# A nanobody against a NIPSNAP family protein

Our target was a NIPSNAP family containing protein from an Acidimicrobiia bacterium.

Target sequence, possibly a single domain: MTAQLRIYDIEEGKLEEFARLVSDHVIPPRLQYGFEIVGTWTIPANNQYCWIVSYEGPLSWEEAVERYYNSPERRNIAFDPDKYITKADLRQLEPI

Starting nanobody, numbered sequentially like the target: QVQLQESGGGLVQAGGSLRLSCAASGGLSDFAVIAWFRQAPGKAREFAAGINTITGRTDYEDSVKGRFTISRDNAKNTMYLQMNSLKPEDTAVYYCAADTSISKARGIKLRKYNYWGKGTQVTVSS

The predicted pose of the binder on its target:
């Protein structure tokens, strides 16, 4: 199982709107392309959105990521993430 | 220890095209930002092109805008720089750079990068 922690700082005043957009437009295509969503969180004190995505399918992580990002569902996403995300940090996670 | 490796450099006549490749030993999906820098003889290393891999936002140095295109092929774990309409002033060593985080405050152009390749030579003859 491969998993990645993603931590985003969000534009001031847009955290709840961003969380709704991710739930509505990002999570369903992630699930469609074989990813699992371990969890989603906000960190309101820091105006941050945090989530963990995992993959256990037959492809490599890199192949699954490519299929997702090249998909019509992701390319035609109904909002522009660059309008919301002011900082992002990615961390690969190792199981215990 | 992730290592970046460039390839695809060479000698080309003015007006020609080259496609540079950047591969990462641990995979490109670890990086939130990937960029290309170049260093002409006797000059400082300067930003050429970059991509926020999370949002898809790209940025280009003004002199290459419209001629260079950054793209990726995650199945091959490779980031590309397509360079068209090459000019003698594009002659430089081209470096791939990357980082696991990105911030709008420093952006793609003005940030420091923690991972660097060794560079590939591009020479454009007239």
């Amino acid at each position: 199982m491969t998993a990645q922690l993603r931590i985003y700082d969000i534009e001031e005043g847009k955290l709840e709107e961003f969380a709704r957009l991710v739930s509505d437009h990002v999570i369903p295509p992630r699930l469609q392309y074989g990813f699992e969503i371990v969890g989603t969180w906000t960190i309101p004190a820091n105006n941050q959105y945090c989530w963990i995505v995992s993959y256990e399918g037959p492809l490599s992580w890199e192949e699954a990521v490519e299929r997702y990002y090249n998909s019509p569902e992701r390319r035609n996403i109904a909002f522009d993430p660059d309008k919301y995300i002011t900082k992002a940090d990615l961390r690969q996670l190792e199981p215990i | 220890q992730v290592q970046l490796q460039e390839s695809g450099g060479g000698l080309v006549q003015a007006g020609g095209s080259l496609r540079l490749s950047c591969a990462a030993s641990g995979g490109l999906s670890d990086f939130a930002v990937i960029a290309w820098f170049r260093q002409a003889p006797g000059k400082a290393r300067e930003f050429a092109a970059g991509i926020n891999t999370i949002t898809g936002r790209t940025d280009y140095e003004d002199s290459v805008k419209g001629r260079f295109t950054i793209s990726r092929d995650n199945a091959k774990n490779t980031m590309y720089l397509q360079m068209n309409s090459l000019k003698p002033e594009d002659t430089a060593v081209y470096y791939c750079a990357a980082d696991t985080s990105i911030s709008k405050a420093r952006g793609i152009k003005l940030r420091k990068y923690n991972y660097w390749g060794k560079g590939t030579q591009v020479t454009v003859s007239s």

Every structure and every effect on binding you will meet here was predicted by computation, and none was measured.

## T53S and K104E

We began with two substitutions. Thr53, in the nanobody's CDR2, only grazed the target's Tyr69. Lys104, in CDR3, formed a salt bridge with the target's Glu11, and both packed against and hydrogen-bonded to its Asp82 and Thr86.

The pair was predicted to destabilize the complex severely, so the starting design remained the template, our best design so far. No reliable binding pose emerged. A glutamate facing acidic residues was the likely culprit, though we could not separate it from T53S.

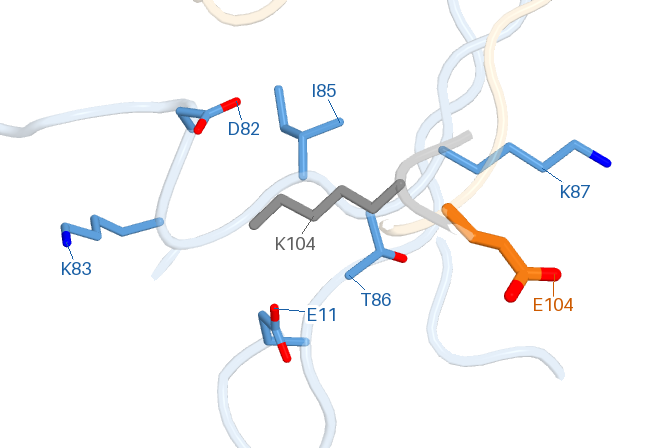
K104E overlaid on the template's pose near the target's Glu11, Asp82 and Thr86, with the old side chain gray, the new one orange and target residues blue. These views use one predicted model apiece and draw its polar contacts as dashes; the discussion ignores those that don't recur across predictions.

## S101V

Ser101, also in CDR3, lay against the target's Asp89 and hydrogen-bonded to it.

Valine here was predicted to stabilize the complex, and this mutant became the template. It gave up the hydrogen bond but packed against both Lys87 and Asp89 of the target. Valine favors an extended backbone, which probably suited a loop running alongside a target strand.

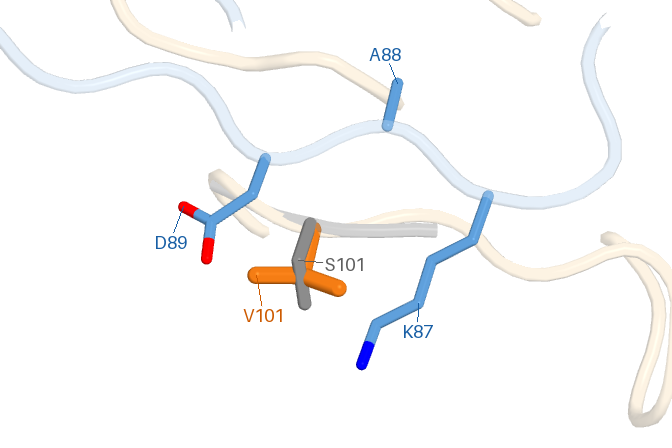
S101V beside the target's Lys87, Ala88 and Asp89.

## I54L and T100R

Ile54 in CDR2 rested on the target's Tyr8 and Leu90, with its backbone bonded to Arg74 there. Thr100 in CDR3 paired backbone to backbone with that same Leu90.

The prediction was a much less stable complex, and we kept the template. Leu54 lost touch with Tyr8, while Arg100 brought a positive charge close to the target's Arg91. Poorer packing, repulsion or both could have been responsible.

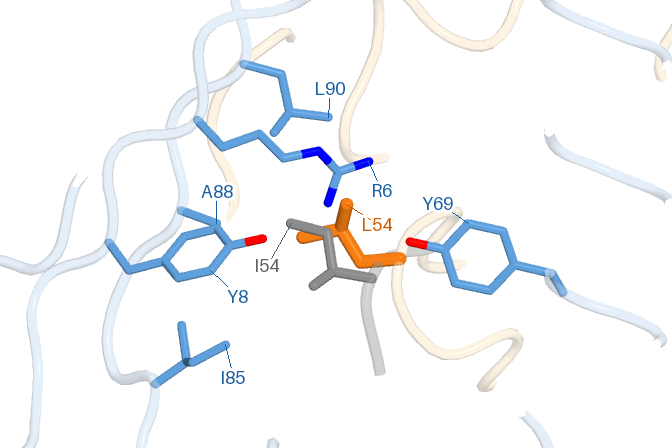
I54L among the target's Tyr8, Ile85, Ala88 and Leu90.

## T100D

What about a negative charge in place of Thr100, the backbone partner of the target's Leu90?

This substitution was predicted to destabilize the complex sharply and was dropped. The mutant had no dependable pose, so we could only guess that the target's nearby Asp89 repelled the new carboxylate.

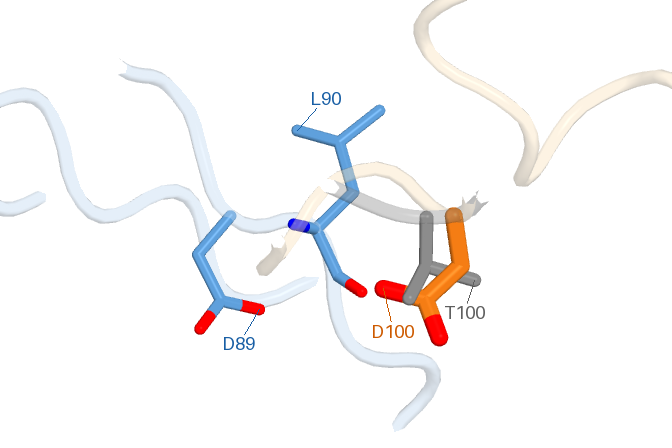
T100D overlaid on the template's pose beside the target's Asp89 and Leu90.

## D30N and I102V

Asp30 in CDR1 leaned on the target's Gln92, and Ile102 in CDR3 paired with the backbone of the target's Ala88.

Together, the substitutions were predicted to stabilize the complex, and both were carried forward. Asn30 stayed against Gln92, while Val102 kept the pairing and now also packed on Ala88. The nanobody's Thr55 and Arg57 gained contacts with the target's Asp82. A snugger fit at 102 was plausible, but removing the charge at 30 may have helped too.

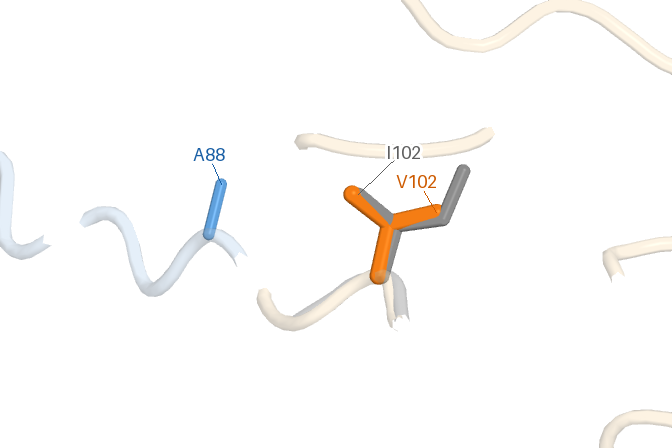
I102V next to the target's Ala88.

## R57N

Arg57 in CDR2 lay against the target's Asp82 and formed a salt bridge with it.

Asparagine was predicted to destabilize the complex, so arginine stayed. Asn57 still touched Asp82 and hydrogen-bonded to it, but the neighboring Thr55 lost its own bond to that residue. A neutral amide was apparently a poor replacement for a complementary charge.

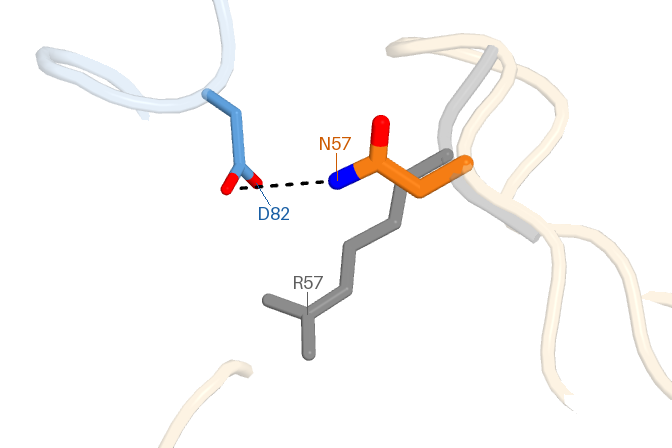
R57N beside the target's Asp82.

## A32E

Ala32 in CDR1 set its methyl group against the target's Leu90.

With glutamate came a large predicted destabilization, and the template stood. No convincing pose was found. Most likely, a long, charged side chain could neither fit nor stay hydrated against that hydrophobic surface.

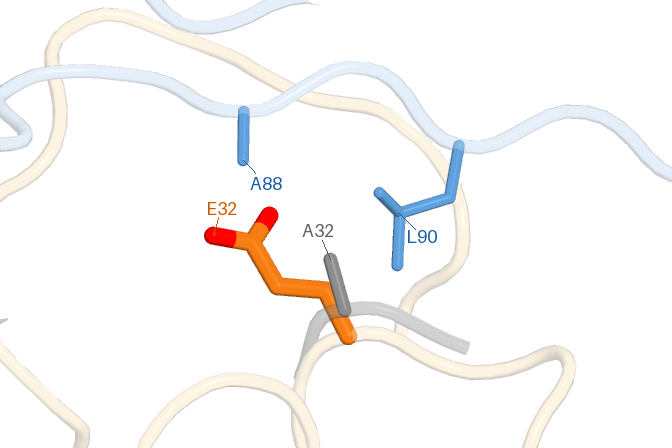
A32E near the target's Ala88 and Leu90.

## T100Y and K104A

Here we returned to CDR3, where Thr100 paired with the target's Leu90 and Lys104 engaged its Glu11, Asp82 and Thr86.

This mutant was predicted to destabilize the complex considerably and was set aside. Both backbone pairings survived, and Tyr100 packed on the target's Arg91, but Ala104 reached neither acidic residue. Losing the lysine's interactions may have explained the result, although the tyrosine could have contributed.

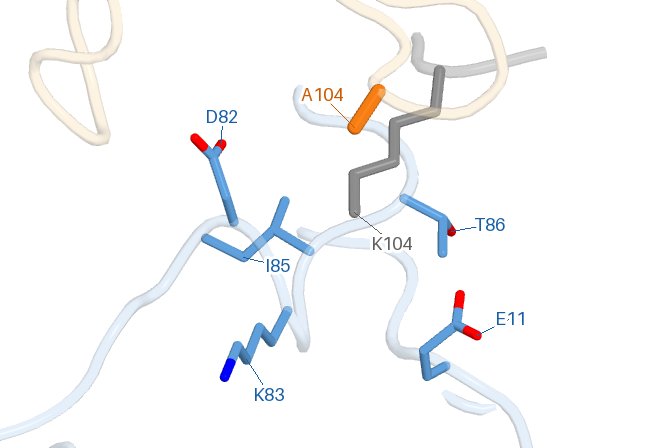
K104A near the target's Glu11, Asp82 and Thr86.

## V102L

Val102 in CDR3 both packed against the target's Ala88 and paired with its backbone.

Leucine was predicted to leave the complex far less stable, so we retained valine. The pairing persisted, but the packing disappeared, as did the bond from the nanobody's Thr55 to the target's Asp82. Notice that valine and isoleucine branch next to the backbone, whereas leucine branches farther out. That shape seemed to matter here.

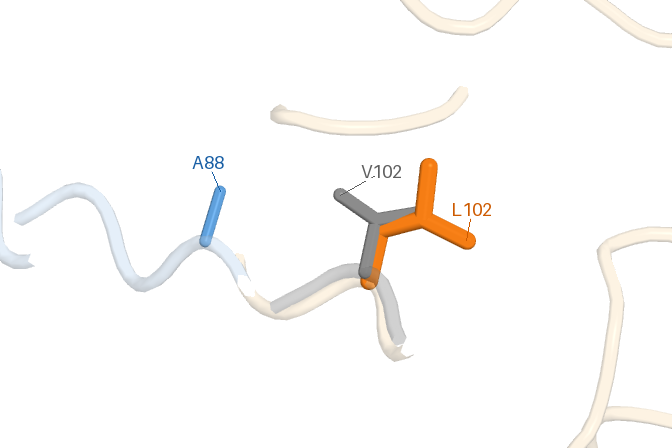
V102L next to the target's Ala88.

## K104Y

Next, an aromatic ring replaced Lys104, which had bridged to the target's Glu11 and lain along its Asp82 and Thr86.

A heavy loss of stability was predicted, and the template was unchanged. Tyr104 hydrogen-bonded to Asp82 and packed against Asp82, Ile85 and Thr86 of the target, but the salt bridge was gone. Extra packing apparently could not replace the positive charge.

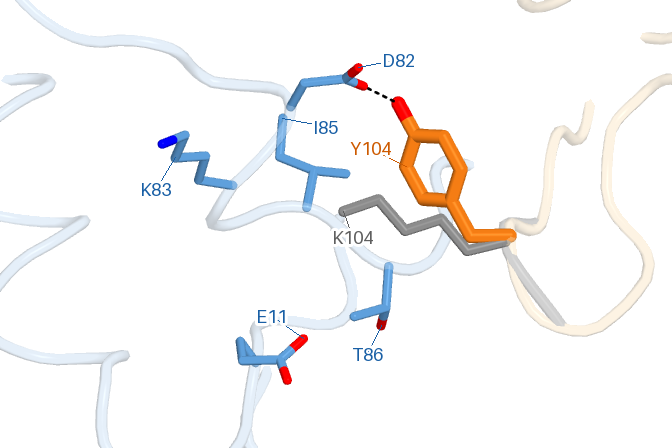
K104Y near the target's Glu11, Asp82, Ile85 and Thr86.

## R111Q

Arg111, farther along CDR3, made no lasting contact with the target.

Glutamine was predicted to stabilize the complex, giving us a new template. It made no lasting contact either, so the interface contacts did not explain the gain.

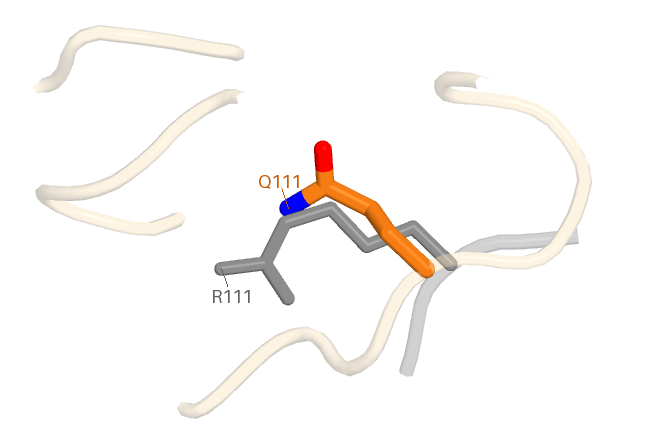
R111Q, with no target residue close enough to be drawn.

## K104G

In this template, Lys104 formed its salt bridge with the target's Asp82, while still packing and hydrogen-bonding along Asp82 and Thr86.

Removing the side chain was predicted to destabilize the complex, and we kept lysine. Gly104 held only the backbone pairing with Thr86, suggesting again that the charged side chain mattered. The contacts did not reveal why glycine cost less than tyrosine had.

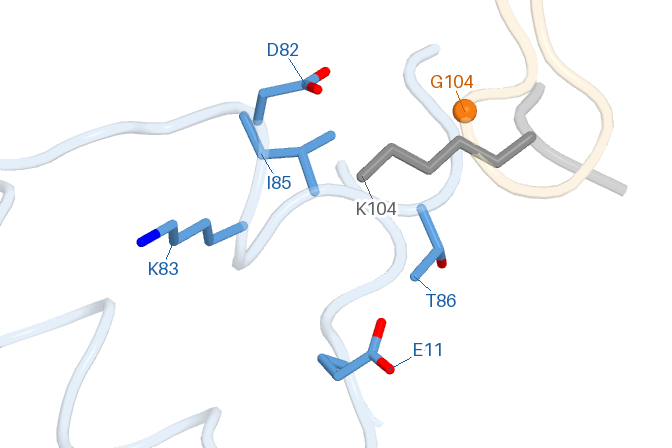
K104G near the target's Glu11, Asp82 and Thr86.

## I54Y and S103Q

Ile54 in CDR2 sat on the target's Tyr8 and Leu90, and Ser103 in CDR3 touched the target's Lys87.

These substitutions were predicted to destabilize the complex greatly, and neither was kept. Gln103 still touched Lys87, but Tyr54 left Tyr8 and Leu90 for the target's Ile85 and Ala88. The adjacent Thr55 lost its packing on the target's Pro81 and its bond to Asp82. The ring may have been too bulky, though it was never tested alone.

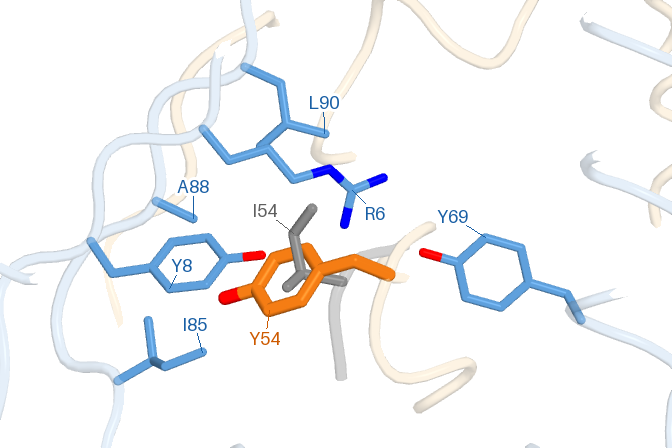
I54Y among the target's Tyr8, Ile85, Ala88 and Leu90.

## S29N and T100I

Ser29 in CDR1 hydrogen-bonded to the target's Gln4 and Trp61 and packed on its Val65. Thr100 still paired with the target's Leu90.

The complex was predicted to be strongly destabilized, so the template stayed. Asn29 traded its bonds to Gln4 and Trp61 for one to the backbone of the target's Glu62, and the framework's Asn74 lost contacts with that helix. Ile100 added packing on the target's Arg91. Disruption around position 29 was a reasonable, if unproven, explanation.

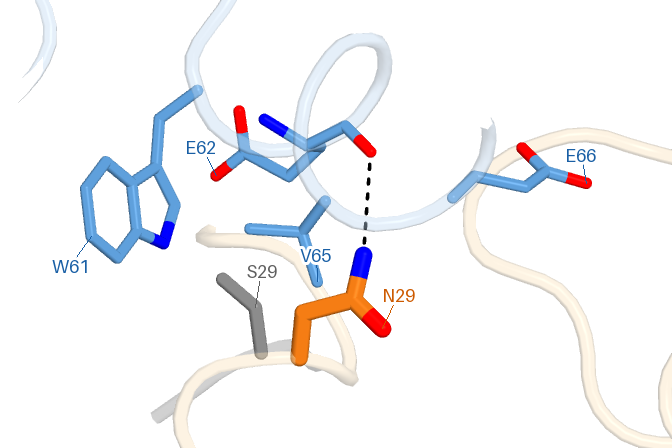
S29N beside the target's Trp61, Glu62 and Val65.

## D99N and T100S

Both substitutions fell in CDR3, where Asp99 had no persistent target contact and Thr100 held the backbone of the target's Leu90.

Conservative as they were, they were predicted to destabilize the complex substantially and were discarded. Neither position changed its target contacts. Farther along, however, Ser103 let go of the target's Lys87, and Lys104 switched its salt bridge from the target's Asp82 to Glu11. Perhaps one or both original residues had helped shape the loop.

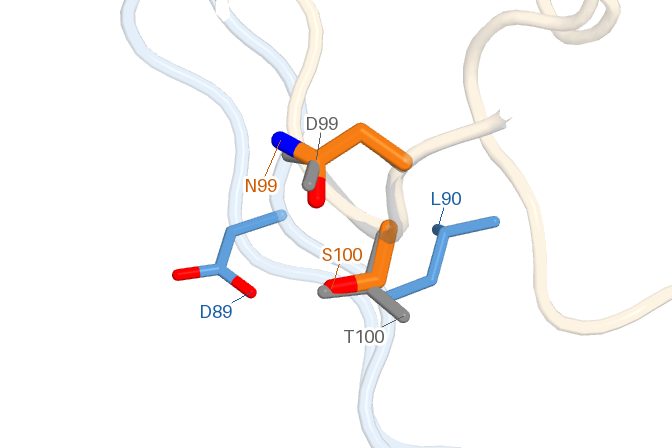
D99N and T100S near the target's Asp89 and Leu90.

## I54V and T100H

Ile54 packed on the target's Tyr8 and Leu90 and bonded to its Arg74, while Thr100 met Leu90 through the backbone.

This combination was predicted to stabilize the complex, and we adopted it. Val54 kept those contacts and added the target's Ala88. His100 kept the pairing, hydrogen-bonded through its side chain to the Leu90 backbone, and packed on the target's Arg91. Elsewhere, the nanobody's Asn30 gained bonds to the target's Gln4 and Gln92. Tyrosine and isoleucine had also reached Arg91, so histidine's extra bond may have mattered, but the credit could equally belong to valine.

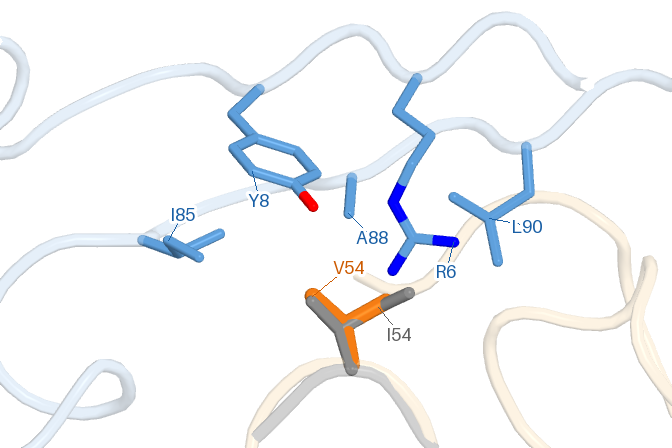
I54V among the target's Tyr8, Ala88 and Leu90.

## What this target wants from a binder

That last mutant was the best overall, carrying D30N, I54V, T100H, S101V, I102V and R111Q. Its modelled interface was confident, and it was predicted to form a far more stable complex than the starting nanobody.

Final sequence: QVQLQESGGGLVQAGGSLRLSCAASGGLSNFAVIAWFRQAPGKAREFAAGINTVTGRTDYEDSVKGRFTISRDNAKNTMYLQMNSLKPEDTAVYYCAADHVVSKARGIKLQKYNYWGKGTQVTVSS

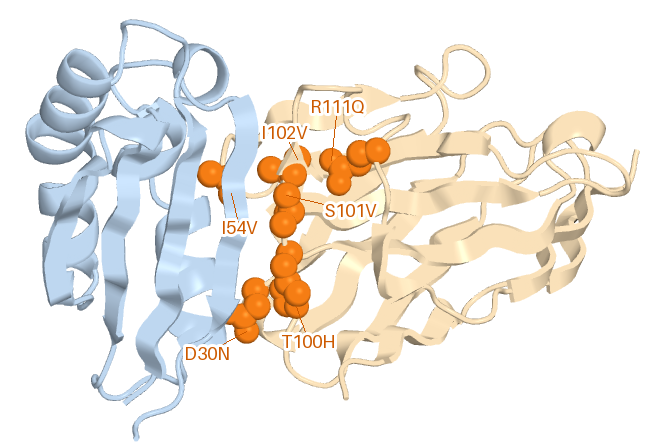
The whole final complex, with the target pale blue, the nanobody pale orange and side chains that differ from the start shown as orange spheres.

So what should you take away? The predictions favored a CDR3 whose positions 100, 102 and 104 paired with the target's backbone at Leu90, Ala88 and Thr86. Valine suited nanobody positions 101 and 102. Histidine suited 100, at least alongside Val54.

Around the target's Asp82 and Glu11, they favored positive charge from the nanobody's Lys104 and Arg57, with Thr55 also bonding to Asp82. Against the target's Tyr8, Ala88 and Leu90, they favored compact hydrophobic side chains, namely Val54 and Ala32. In CDR1, the small polar Ser29 and Asn30 supplied hydrogen bonds to the target's Gln4, Trp61 and Gln92.

The predictions argued against acidic residues at nanobody positions 32 and 100, leucine at 102, and removing the positive charge at 57 or 104. Leucine or tyrosine at 54, arginine at 100 and asparagine at 29 also looked unpromising, although each was tried only alongside another substitution.